Designing a minibinder against an Asticcacaulis protein

The target is a nuclear transport factor 2 family protein from Asticcacaulis.

Target sequence: MSGETELVRRYLRLYRERDRETCAGLLTERFTFTSPNDDHIDKAAYFERCWPPGDTVKRFEVTHIAVTGTVVFVRYLAKWPDQPAFHNVERFSIYNDRIAAIQVYFGAAA

Starting binder sequence: SAEPLKPEDIEKLIEAMKEVIGEKFRNGEEYSVEEIFDAALKKAGIPKEKLEAYIEKYGQEAAEQIFAQALQEEAEKEQ

All structures and binding outcomes here are computer predictions, not measurements.

1. What happens with the binder swaps L71R and E76V? L71 rests against the target's H64, R75 and V89, and E76 against its A108. Computed binding goes down sharply, and the variant cannot be placed reliably on the target. A positive arginine probably fits badly beside target R75, though this round cannot separate the two swaps. The starting design remains the parent sequence, on which the next round builds.

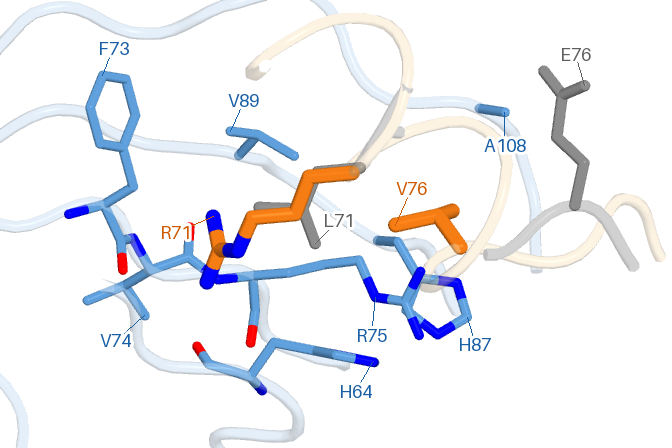
L71R and E76V overlaid on the parent's pose near target H64, R75, V89 and A108, with old side chains gray, new ones orange and target residues blue. Here and below, any dashes link polar atoms that lie close in one sampled model; some don't hold up in repeat predictions, and the text doesn't count them.

2. How does F25H fare, replacing a phenylalanine that touches target H64? Predicted binding is weaker, so the swap is dropped. The histidine keeps that contact and hydrogen-bonds to the backbone of target T63, but binder E30 loses its hydrogen bonds to target S2 and T5. The cost may lie in that nearby binder loop.

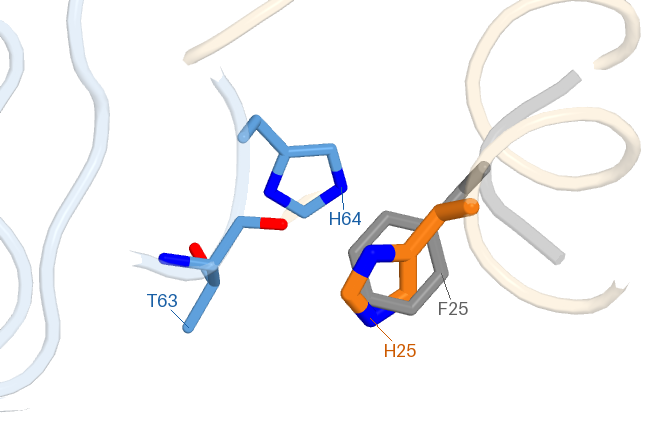
F25H beside target T63 and H64.

3. Do A2P and A75V make a difference? Binder A2 has no lasting contact, while A75 lies against target R75 and H87. Computed binding is essentially unchanged, and the parent sequence stays. The proline makes no steady contact, the valine only grazes R75, and the binder loses hydrogen bonds to target S2 and I65, which suggests these are dispensable.

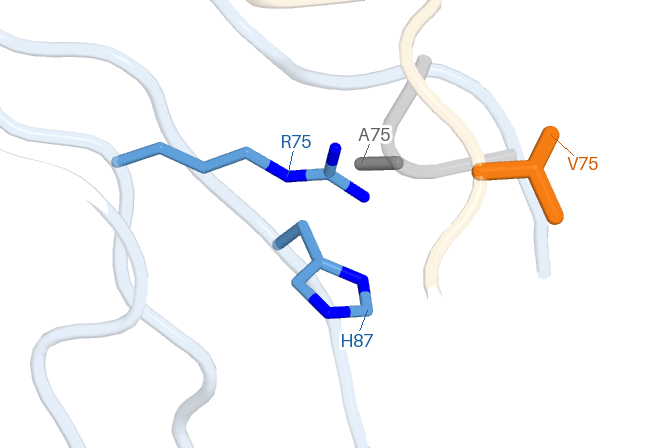
A75V beside target R75 and H87.

4. What if F25H, next to target H64, comes with E34D, at a glutamate that touches and hydrogen-bonds to target T68? The pair underperforms in silico and is set aside. The shorter aspartate hardly reaches T68. The histidine again bonds to target T63, and binder E30 again loses its bonds to target S2 and T5, so E34D need not be the cause.

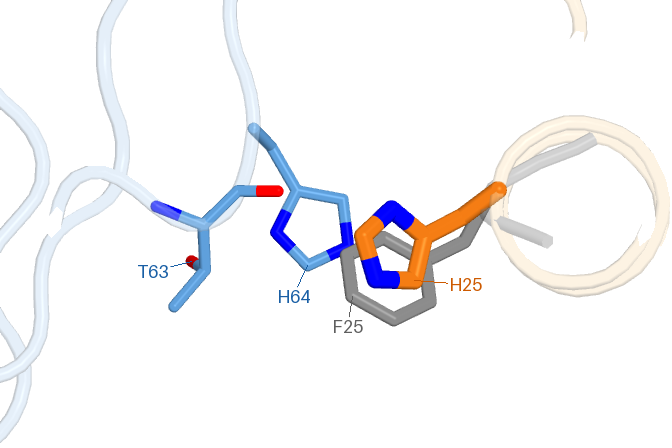
F25H, from the pair with E34D, near target T63 and H64.

5. What comes of pairing E30I with L71R? Binder E30 hydrogen-bonds to target S2 and T5, and L71 sits among target H64, R75 and V89. Predicted binding is far weaker, with no dependable model of the complex, and neither swap is kept. Suspicion falls on L71R, which this round shares with round 1.

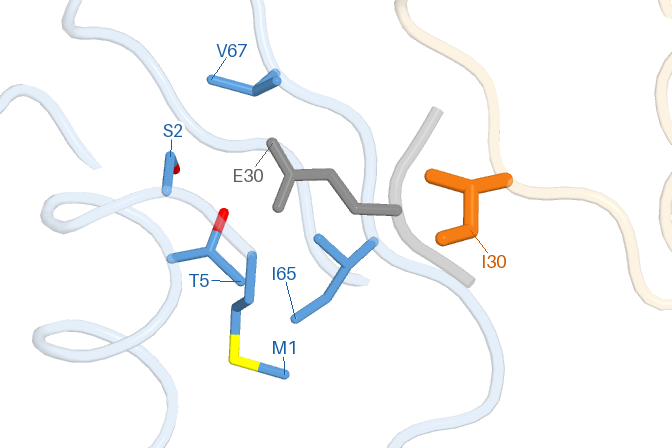
E30I overlaid on the parent's pose near target S2, T5 and V67.

6. How do E30Y and L71Q do at those same two sites? Computed binding goes down steeply, the binder's placement is again uncertain, and both are discarded. Glutamine is neutral, so if position 71 is responsible, losing leucine's nonpolar surface may be costly even without an added charge.

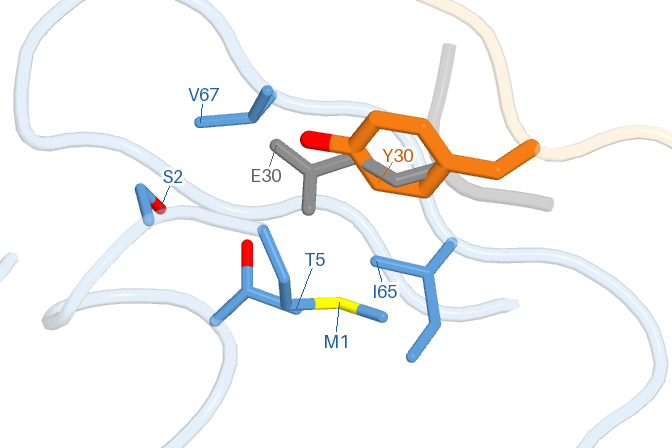
E30Y near target S2, T5 and V67.

7. What follows from Y31L and Q69R? Binder Y31 pairs its backbone with target I65 and V67, while Q69 has no steady partner. Predicted binding is stronger, and this becomes the parent sequence. L31 keeps the backbone bond to V67 and lays its side chain along target H64, I65 and A66. Since R69 also lacks a partner, leucine's fit against the strand is the likelier cause, though neither swap is tested alone.

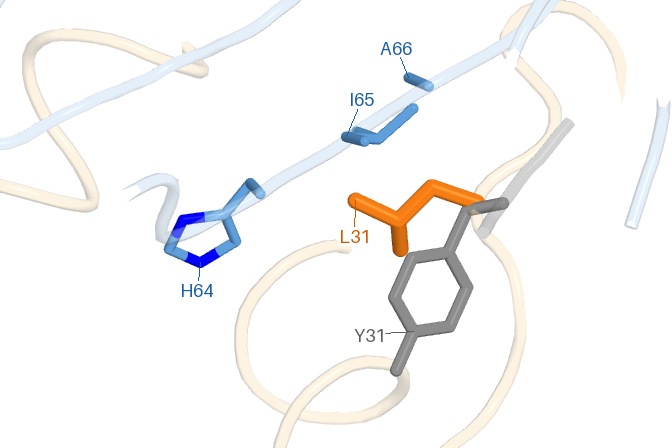
Y31L beside target H64, I65 and A66.

8. Where do V33A and E74P lead? Binder V33 nestles against target A66, T68 and F73, and E74 now hydrogen-bonds to target H64. Computed binding goes down, so the parent sequence stands. Alanine retains a backbone bond to target V67 but no longer reaches A66 or F73, while proline trades the H64 bond for contact with target R75. Either loss could matter.

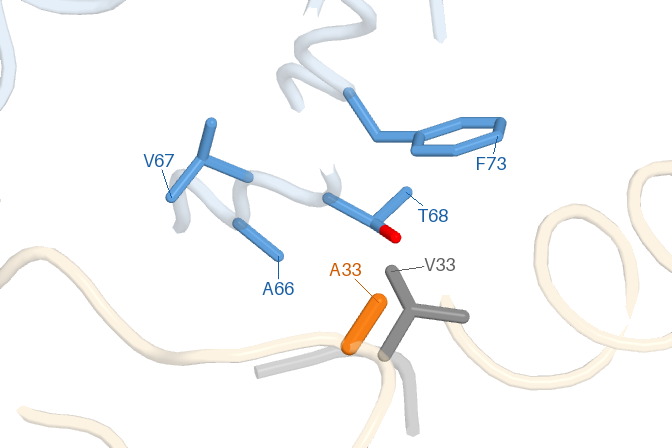
V33A among target A66, V67, T68 and F73.

9. What does the charge reversal E64R do, where the binder's glutamate leans on target F73 and forms a salt bridge with target R91? The variant underperforms in silico and is not kept. The arginine still touches F73, but the bridge is gone. Binder E61 pairs with R91 instead, apparently without making up for the like charges now placed close together.

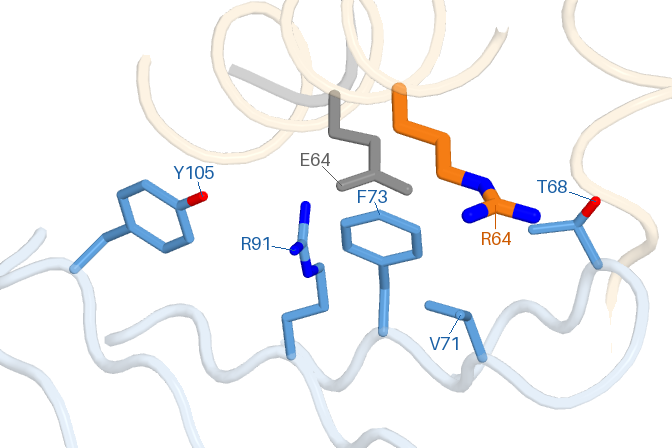
E64R near target F73, R91 and Y105.

10. How does the binder respond to I21Y and E34H? Its I21 only brushes target H64, and its E34 hydrogen-bonds to target T68. Predicted binding is much weaker, and both swaps are dropped. Neither new residue holds a contact, and binder L31 loses its packing along target H64, I65 and A66. The bulky tyrosine may shift the binder's loop, but the blame cannot be assigned to one swap.

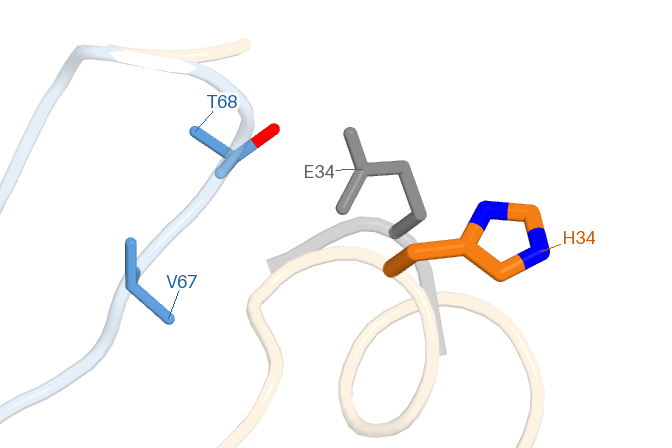
E34H beside target V67 and T68.

11. What about F67W with L71D? Binder F67 covers target A66 and F73, and L71, a helical turn away, meets target H64, R75 and V89. The pair underperforms badly in silico, yields no trustworthy complex and is rejected. Burying a charge in leucine's place is probably expensive, and the larger tryptophan may add crowding.

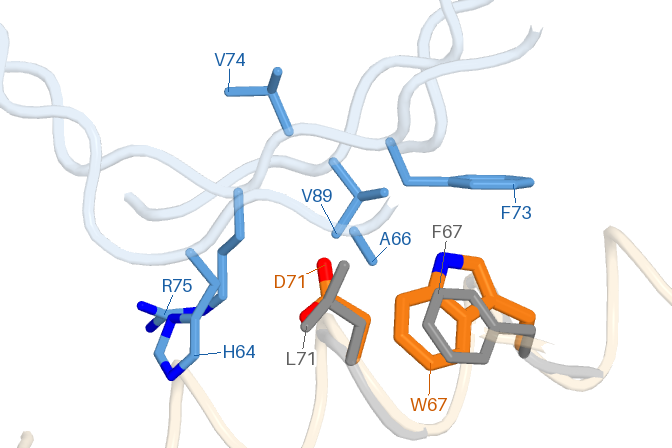
F67W and L71D overlaid on the parent's pose near target H64, A66, F73, R75 and V89.

12. What is the effect of Q72W, at a glutamine that hydrogen-bonds to the backbone of target H87 and V89? Computed binding goes down, and glutamine stays. Tryptophan keeps the H87 bond and spreads over target H87, N88, V89, F106 and G107, but loses the bond to V89. Glutamine's amide can both donate and accept hydrogen bonds, which may suit this exposed backbone better than a broad ring does.

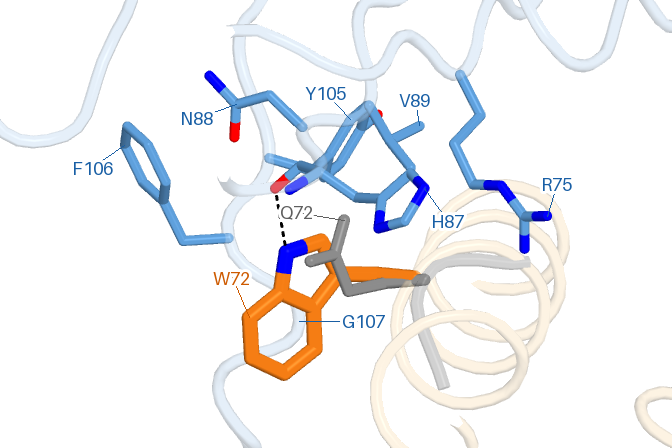
Q72W among target H87, N88, V89, F106 and G107.

13. How do Q65R and L71T turn out? Binder Q65 just skims target Y105, while L71 contacts target H64, R75 and V89. Predicted binding is weaker, and the parent sequence is retained. The arginine only grazes target A110, and the threonine holds R75 and V89 but not H64. The drop is milder than with the earlier swaps at 71, perhaps because threonine's methyl group preserves some nonpolar contact.

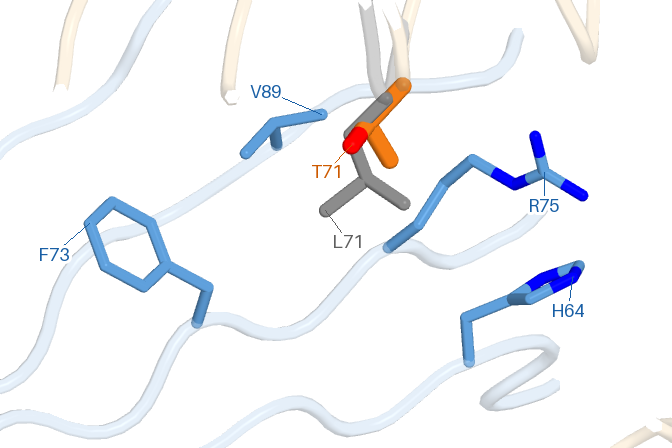
L71T among target H64, F73, R75 and V89.

14. What does F25H do in the current parent sequence, where F25 still touches target H64? This time it outperforms in silico and is carried forward. The histidine touches H64 and bonds to the backbone of target T63 as before, but nothing is lost elsewhere. With Y31L and Q69R present, the neighboring loop may accommodate it more easily, so a swap's value can depend on its background.

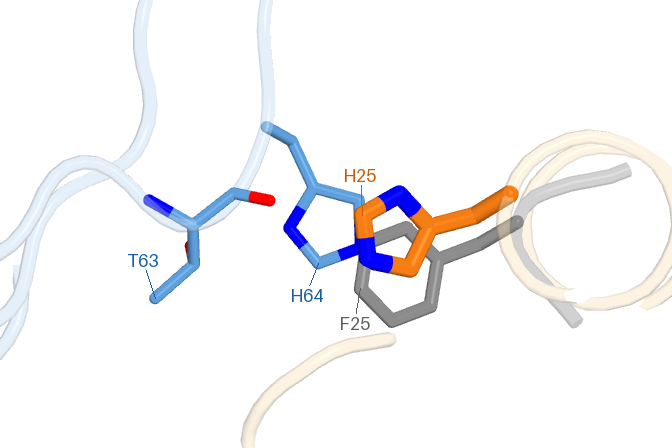
F25H with target T63 and H64.

15. What do S32Y and K77S bring? Binder S32 scarcely reaches target V67, and K77 has no lasting contact. Computed binding goes up, and both join the parent sequence. The tyrosine rests on V67, while S77 finds no steady partner. Covering a nonpolar valine with an aromatic ring plausibly explains the gain, although the round does not isolate it.

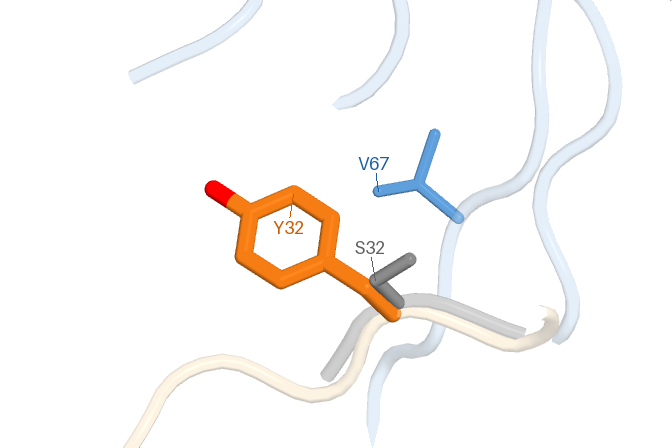
S32Y beside target V67.

16. Does F67L matter, given that the binder's ring lies on target A66 and F73? Predicted binding is about the same, and the parent sequence keeps phenylalanine. Leucine holds F73 but not A66, and small contacts come and go elsewhere. A nonpolar side chain seems to serve here without being aromatic.

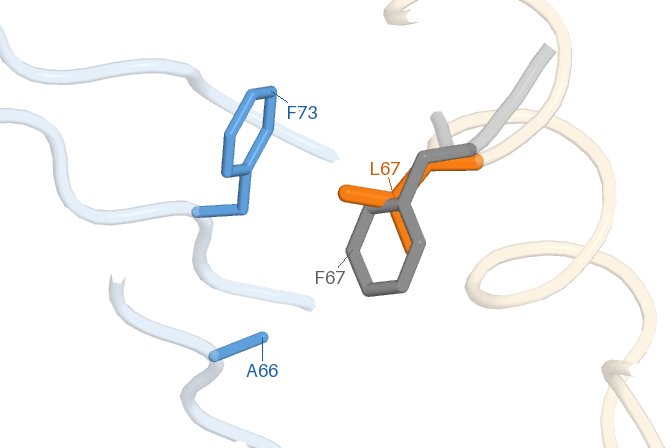
F67L beside target A66 and F73.

17. What results from E64L and F67R? Binder E64 forms the salt bridge with target R91, and both old residues touch target F73. Computed binding goes down heavily, no reliable placement emerges, and neither swap is adopted. The likely trouble is removing a charge pair while pushing a new charge onto a nonpolar patch.

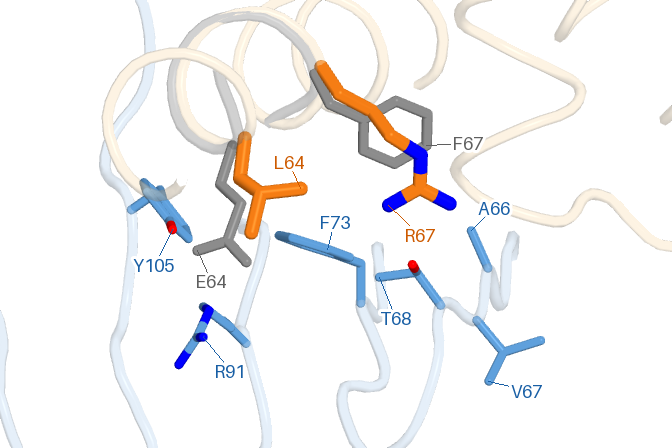
E64L and F67R overlaid on the parent's pose near target A66, F73 and R91.

The best design comes from round 15 and carries F25H, Y31L, S32Y, Q69R and K77S. Its predicted binding is far stronger than the starting design's, and its interface is modelled with confidence.

Final binder sequence: SAEPLKPEDIEKLIEAMKEVIGEKHRNGEELYVEEIFDAALKKAGIPKEKLEAYIEKYGQEAAEQIFARALQEEAESEQ

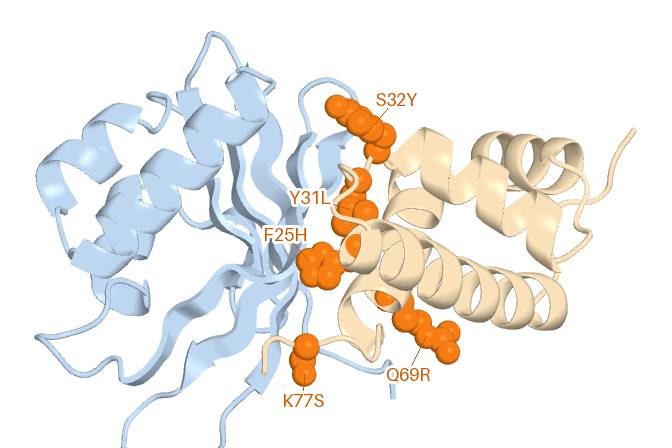
The whole final complex, with the target pale blue, the binder pale orange and side chains that differ from the start as orange spheres.

The predictions favor a binder that follows the target strand from T63 to T68. Binder positions 31 and 33 pair their backbones with target V67, and the preferred side chains are leucine at 31, tyrosine at 32 and valine at 33, all offering nonpolar surface to the strand. Histidine at 25 adds a bond to target T63, but helps only in the background containing L31 and R69.

Across the face of the target's sheet, the predictions favor leucine at binder position 71, phenylalanine or leucine at 67 against target F73, glutamate at 64 opposite target R91, and glutamine at 72 for the backbone of target H87 and V89. They argue against arginine at 64 and tryptophan at 72. On the less direct evidence of paired swaps, they also discourage charged or polar residues at 71, arginine at 67, trimming the valine at 33, and replacing the glutamate at 34.